The starting design was a nanobody that lay across a helix of its target, the UPF0102 protein Clole_2293 from Eubacteriales, and reached the strands beside it. All structures and effects on binding described here came from computational prediction, not from experiment.

Target sequence: MSFTPKREGISNKRLLGTQYELLAIAYLEAKHYTILEHSYRCRFGEIDIIAKDDEYIVFVEVKYRKRVDYGYPREAVDYKKRQHILRTAMYYLRTKIGYEVASRFDVIEILETSITHLEAAF

Starting nanobody, numbered sequentially rather than by an antibody scheme: QLQLVESGGGLVQPGGSLRLSCAASGFTFSESFMAWVRQPHGKGLEYIATIIADGSAKYYSDSVKGRFTISRDNAKNTLYLQMNSLKPEDTAMYYCARLTFEGRSTKRYKGQGTQVTVSS

Predicted complex (target, then binder):
Amino acid sequence: MSFTPKREGISNKRLLGTQYELLAIAYLEAKHYTILEHSYRCRFGEIDIIAKDDEYIVFVEVKYRKRVDYGYPREAVDYKKRQHILRTAMYYLRTKIGYEVASRFDVIEILETSITHLEAAF
Amino acid sequence: QLQLVESGGGLVQPGGSLRLSCAASGFTFSESFMAWVRQPHGKGLEYIATIIADGSAKYYSDSVKGRFTISRDNAKNTLYLQMNSLKPEDTAMYYCARLTFEGRSTKRYKGQGTQVTVSS
Repeated sequence: MSFTPKREGISNKRLLGTQYELLAIAYLEAKHYTILEHSYRCRFGEIDIIAKDDEYIVFVEVKYRKRVDYGYPREAVDYKKRQHILRTAMYYLRTKIGYEVASRFDVIEILETSITHLEAAF
Repeated sequence: QLQLVESGGGLVQPGGSLRLSCAASGFTFSESFMAWVRQPHGKGLEYIATIIADGSAKYYSDSVKGRFTISRDNAKNTLYLQMNSLKPEDTAMYYCARLTFEGRSTKRYKGQGTQVTVSS
């Protein structure tokens, strides 16, 4: 095959998602967070970014919106996705941390040049 | 071999403008997350502007927002920083940077830098 066309739907979304995750990481590091993990996966699900903010272990979901959707904030994370994130976070805390520690779940929403950081969003 | 070559720095009066360029080679620039970082003398690196691969999303630090514009020309493998309304506190070495994921961490590749000095 002399030319492989780009797979638009899935491949473009994964490339874009990685770029937005890097942008969120740059934002968090500018706010003096320490990045512990990205794209953490286990059998229960996936967490985009795991970071440390002072005493907190912070589990971060990165979302981005197109300009046409601007008007109302989208719901940060639906119920089913929240349950997967919670289970994945509990597994991380048990297996990688192993002791009681403060934690929270944040959402970073990106719209072009605007970043909205929702601390303790769920 | 990855190369990032910054140019366009110099001495400029407060209120002036400069346009920095970064020529990139040795990697797929059009698929890469890019940034400008700066290091004032005797201080640490500061992210000032970032841009995703297709240019549709950007982040600016509060210190430069509204005065600086990051842009890219993927056909020319070139990253730009337009700096307007320059202030003495903008004096620093400016670096073009590529940020990637390597395993569980991020890695930053930066060039040699170009000096910007804002002084009367």

The backbones of binder E31, F33 and A53 hydrogen-bonded to target Q19, while binder F33, I52 and Y59 covered the helix around target Y20, L22, L23 and Y27. On one flank, binder A57 and K58 met the target loop at E112. On the other, binder F101 lay between the helix and target H38, the backbone of binder G103 bonded to that histidine, and binder R104 formed a salt bridge with target E37.

The design with K58R+G103N was predicted to bind worse than the start. Arginine kept the lysine's contacts with target E112 and T113, but asparagine lost the glycine's backbone bond to target H38, and binder F101 slipped off target T18 and E21. This suggested position 103 as the cause, although the replacements were not separated.

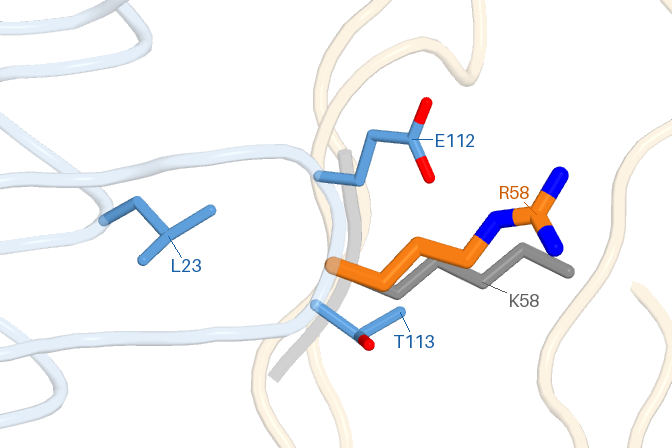
K58R beside target L23, E112 and T113, with the old side chain gray, the new one orange and target residues blue. In every panel, a dashed line is a polar contact in that particular model; some don't hold up in repeat predictions, and the text doesn't count them.

K58M left the predicted binding about the same, so the start remained the working design. Methionine preserved both the backbone bond to target E112 and the packing against T113. A bond between backbones needs no particular side chain, which may explain why the positive charge was dispensable.

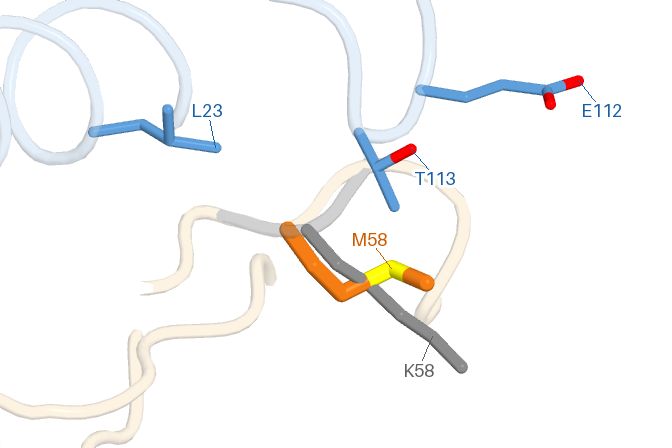
K58M beside target L23, E112 and T113.

With F101K, the design ranked about level with the start and was not kept. Lysine still touched target T18 and H38 but gave up E21, L22 and I25. A new salt bridge from binder R108 to target E29 and a backbone bond from binder R104 to target H38 may have offset the losses.

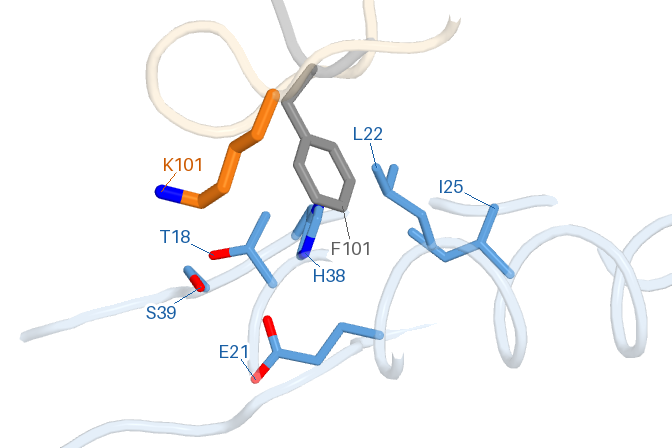
F101K among target T18, E21, L22, I25 and H38.

S32D+T50K made the modelled interaction far weaker. Binder position 32 only grazed target Q19 before and after, while the lysine reached target A26, and binder Y59 lost target L23. Placing charges near a largely nonpolar patch was plausibly costly, but neither replacement could be blamed alone.

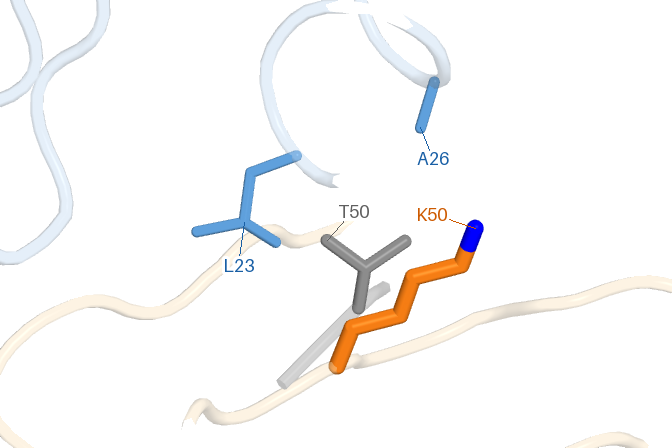
T50K near target L23 and A26.

F33W gave a far poorer predicted binder. Phenylalanine had rested on target L22 and L23, whereas the tryptophan design could not be placed reliably. The larger ring may not have fitted against the helix.

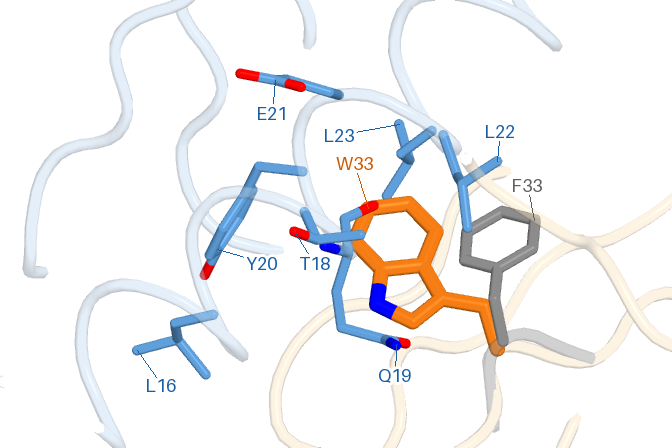
F33W laid onto the earlier design's pose, near target Q19, L22 and L23.

After S105D, the modelled interface improved, and this became the working design. Aspartate, like serine, hardly touched target H38, but binder R108 gained a salt bridge with target E29. The benefit therefore seemed indirect, perhaps arising from how the binder loop settled.

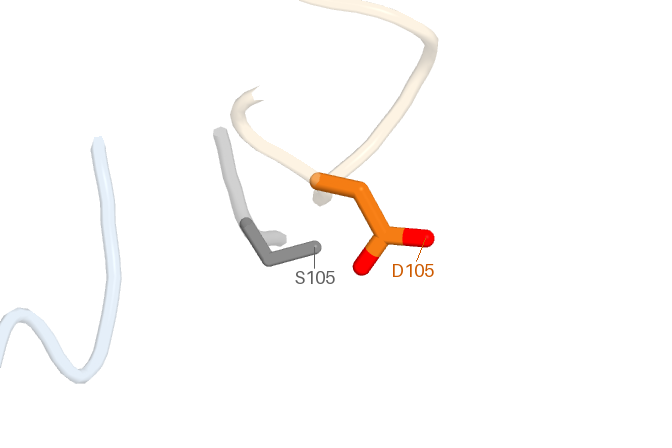
S105D, with no target residue close enough to draw.

Adding A57T+T106I produced a design that ranked higher, and both replacements were carried forward. Threonine 57 kept the packing on target Y20 and E112 and hydrogen-bonded to both, though neighbouring binder K58 lost its hold on the target loop. At binder position 106, glancing contacts became packing against target I25, I35 and H38, a surface suited to a nonpolar side chain. This comparison alone could not divide the credit.

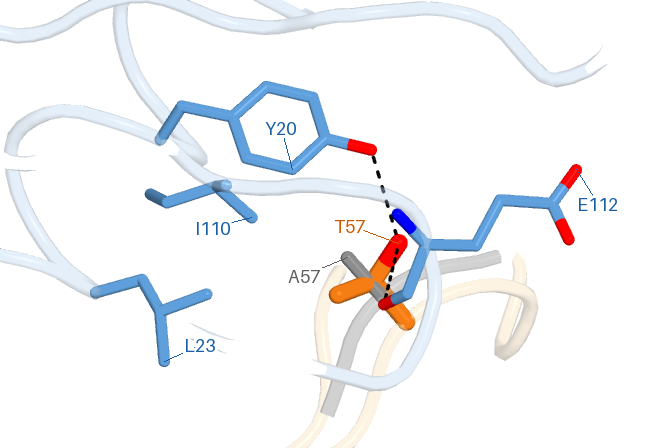
A57T among target Y20, L23, I110 and E112.

I52Y weakened the modelled interaction. Tyrosine retained target Q19 and Y20 and also reached L16, but binder E31 lost its backbone bond to target Q19, and binder A53 stopped packing there. The extra bulk apparently disturbed the arrangement around that glutamine.

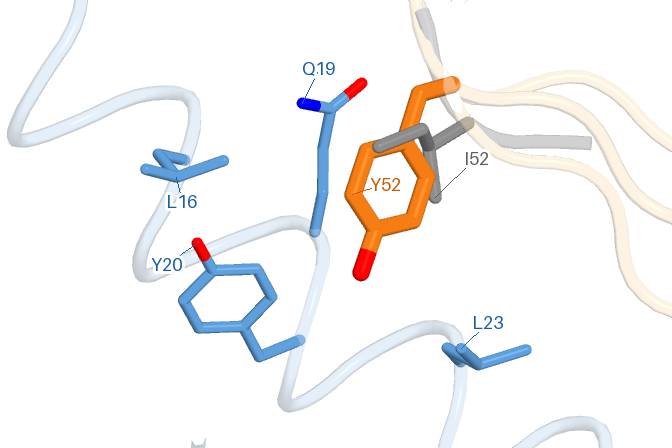
I52Y among target L16, Q19, Y20 and L23.

The L99F design was predicted to bind worse. Leucine had only brushed target L22 and A26; phenylalanine settled against A26, while binder A53 lost its packing on target Q19. Other contacts were gained, so these changes did not clearly explain the decline.

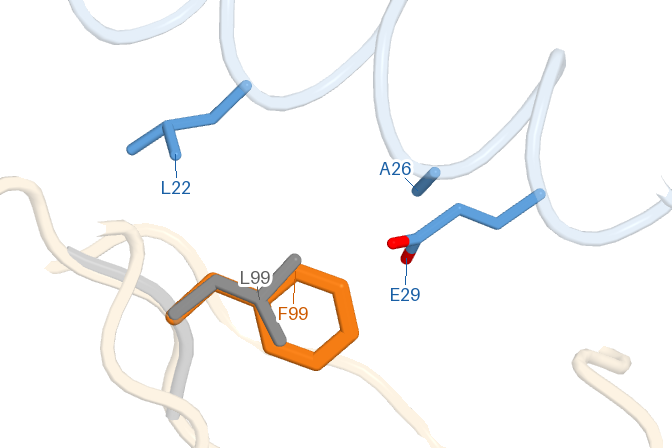
L99F near target L22, A26 and E29.

The reversal T57A gave a better predicted binder and became the working design. Alanine gave up the threonine's hydrogen bonds but still lay against target Y20 and E112, while binder Y47 gained target A26 and A30, and binder I52 gained target L23. This design differed from the S105D design only by T106I, which identified the isoleucine as the source of the earlier gain. Hydrogen bonds must repay the cost of taking polar groups out of water, and the threonine's perhaps had not.

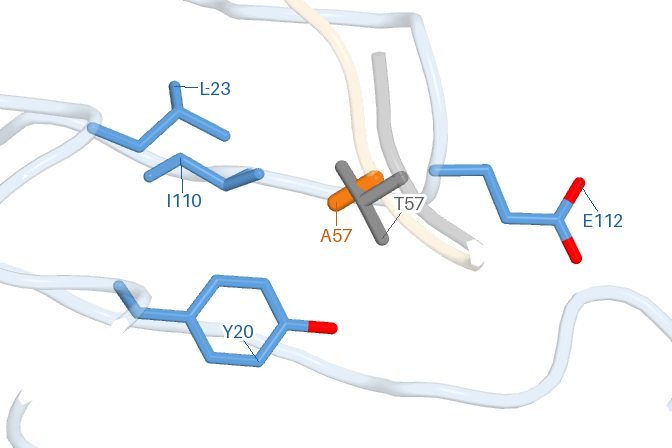
T57A among target Y20, L23, I110 and E112.

With F33N, the modelled interface deteriorated. Asparagine bonded to the backbone of target Q19 but abandoned L22, L23 and A26, which the ring had covered. Together with the tryptophan result, this suggested a site suited to a nonpolar side chain of about phenylalanine's size.

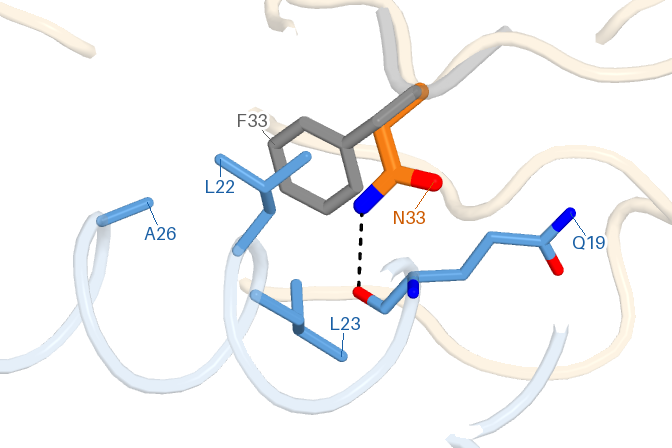
F33N among target Q19, L22, L23 and A26.

A57S+R108I ranked far below the working design. Alanine had touched target Y20 and E112, and arginine had paired with target E29, but the new design had no dependable binding position. Isoleucine cannot form that salt bridge, a plausible cause, though the serine may have contributed.

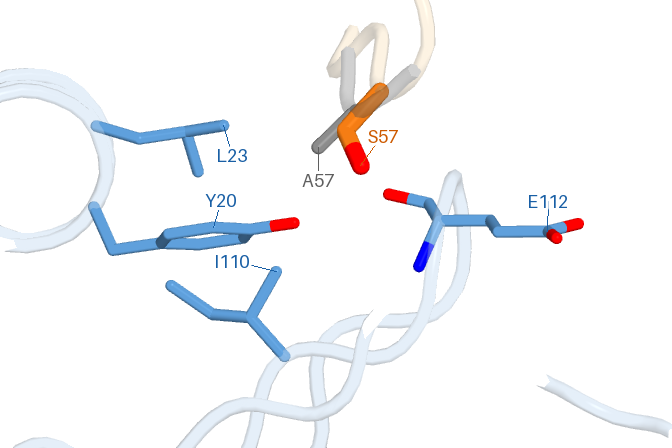
A57S laid onto the earlier design's pose, near target Y20, L23, I110 and E112.

A57G made a poorer predicted binder. Without its methyl group, the residue scarcely reached target Y20 and E112, and binder K58 lost its backbone bond to target E112. Since threonine had also disrupted that bond, alanine seemed to fill the space without unsettling its neighbour.

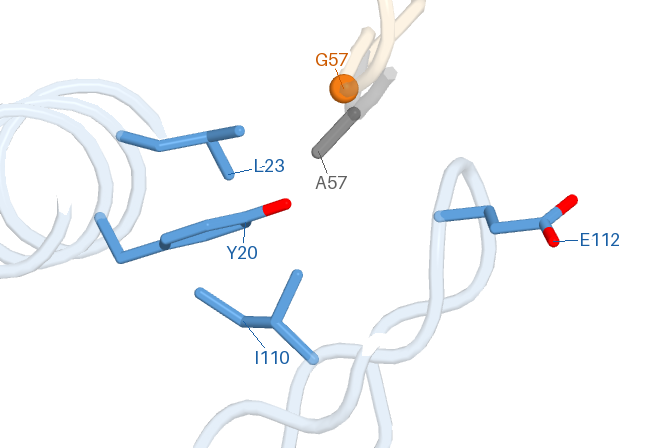
A57G among target Y20, L23, I110 and E112.

The modelled interaction became much weaker with T50V+R108N. Valine gained packing against target A26, but asparagine lost the salt bridge to target E29, and binder Y47 lost its hydrogen bond to the same glutamate. Both designs lacking R108 had thus fared badly, although each carried a second replacement.

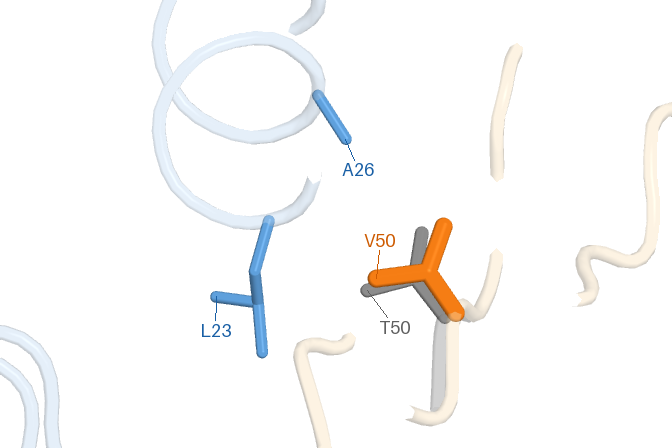
T50V near target L23 and A26.

G103A was predicted to bind far worse. The backbone bond to target H38 disappeared, as it had with asparagine, and binder Y47 lost its packing on target A26 and its bond to E29. Glycine can adopt backbone angles unfavorable to other residues, and the loop probably relied on that freedom.

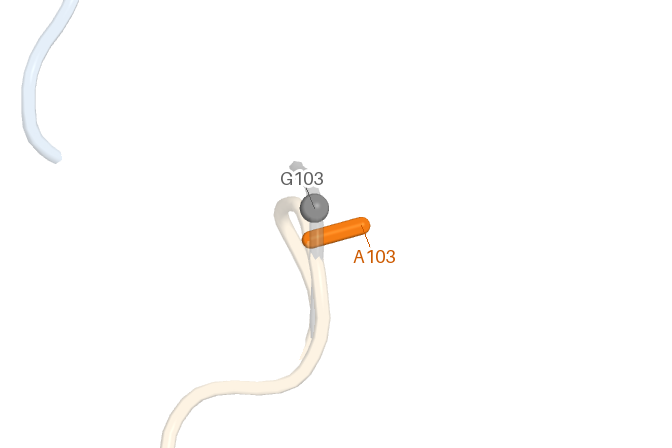
G103A, with no target residue close enough to draw.

The design carrying F101L ranked lower. Leucine kept most of the ring's contacts but no longer reached target I25. Lysine had also lost I25 without a penalty, albeit in the starting design, so that missing contact was at best a partial explanation.

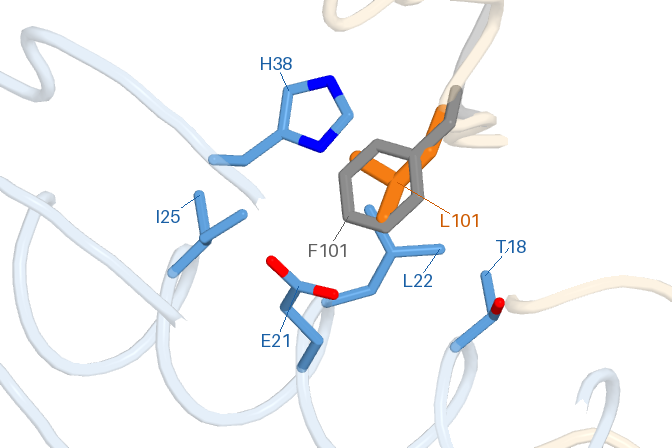
F101L among target T18, E21, L22, I25 and H38.

Under D54Q+R104V, the modelled interface deteriorated sharply. Glutamine lost the aspartate's salt bridge to target K66, while valine lost the arginine's salt bridge to target E37 and its backbone bond to H38. Removing charge pairs on both flanks probably caused the drop, with the share of each unknown.

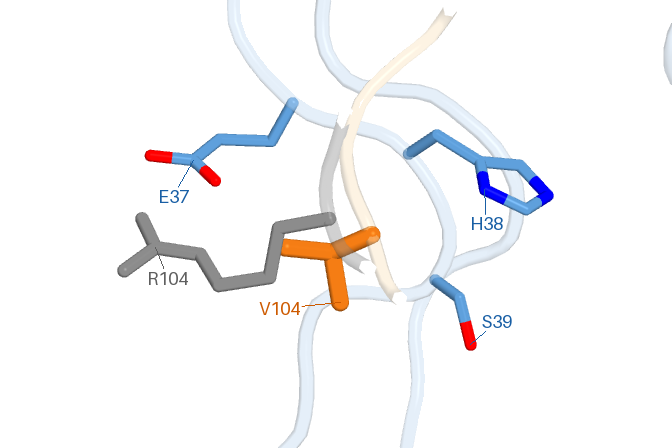
R104V near target E37, H38 and S39.

D105P yielded a much poorer predicted binder. No reliable placement emerged, even though the aspartate had made almost no contact with the target. Proline restricts the backbone and removes its amide hydrogen, so it may have distorted the loop carrying binder G103, R104 and I106.

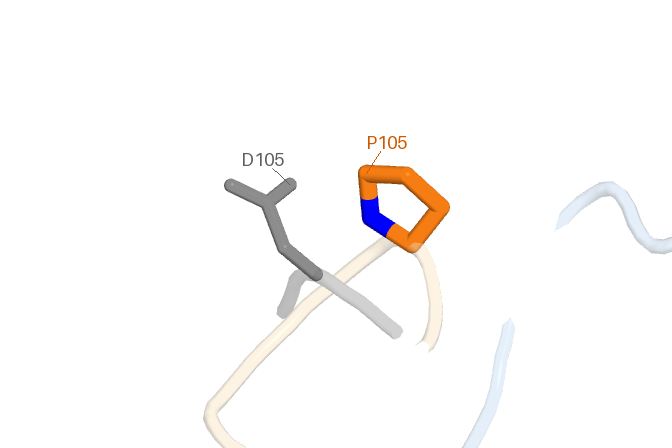
D105P laid onto the earlier design's pose, with no target residue close enough to draw.

The best design overall was the start plus S105D+T106I. It was predicted to bind far better than the starting nanobody, with a confidently modelled interface.

Final sequence: QLQLVESGGGLVQPGGSLRLSCAASGFTFSESFMAWVRQPHGKGLEYIATIIADGSAKYYSDSVKGRFTISRDNAKNTLYLQMNSLKPEDTAMYYCARLTFEGRDIKRYKGQGTQVTVSS

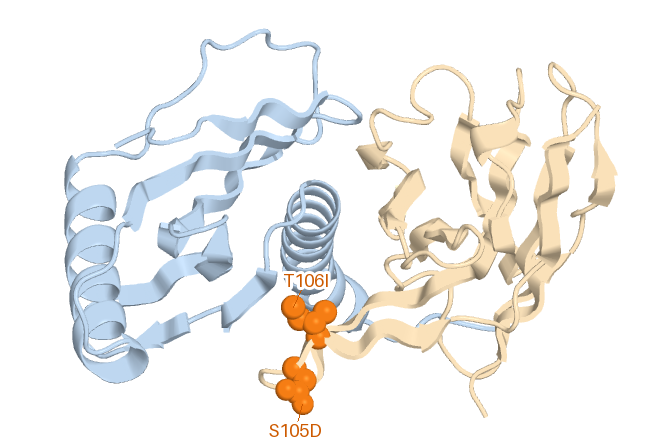
The final complex, with the target pale blue, the binder pale orange and the side chains changed by S105D+T106I as orange spheres.

Along the target helix, the predictions favored closely fitted nonpolar side chains around a set of backbone bonds to target Q19. These were binder F33 over target L22, L23 and A26, binder I52 beside target Q19 and Y20, and the small binder A57 against target Y20 and E112, with binder Y47 and Y59 covering the helix farther along. Binder position 58 bonded through its backbone and tolerated methionine.

Near target H38, the predictions favored a binder loop with phenylalanine over leucine at 101, glycine at 103, aspartate at 105 and isoleucine at 106, the last resting on target I25 and I35. They also supported keeping binder D54, R104 and R108 opposite target K66, E37 and E29, respectively, though that evidence came from paired replacements. The binder changes they disfavored were extra bulk at 33 or 52, a small polar residue at 33, phenylalanine at 99, glycine or threonine at 57, added charges at 32 and 50 together, a side chain at 103, and proline at 105.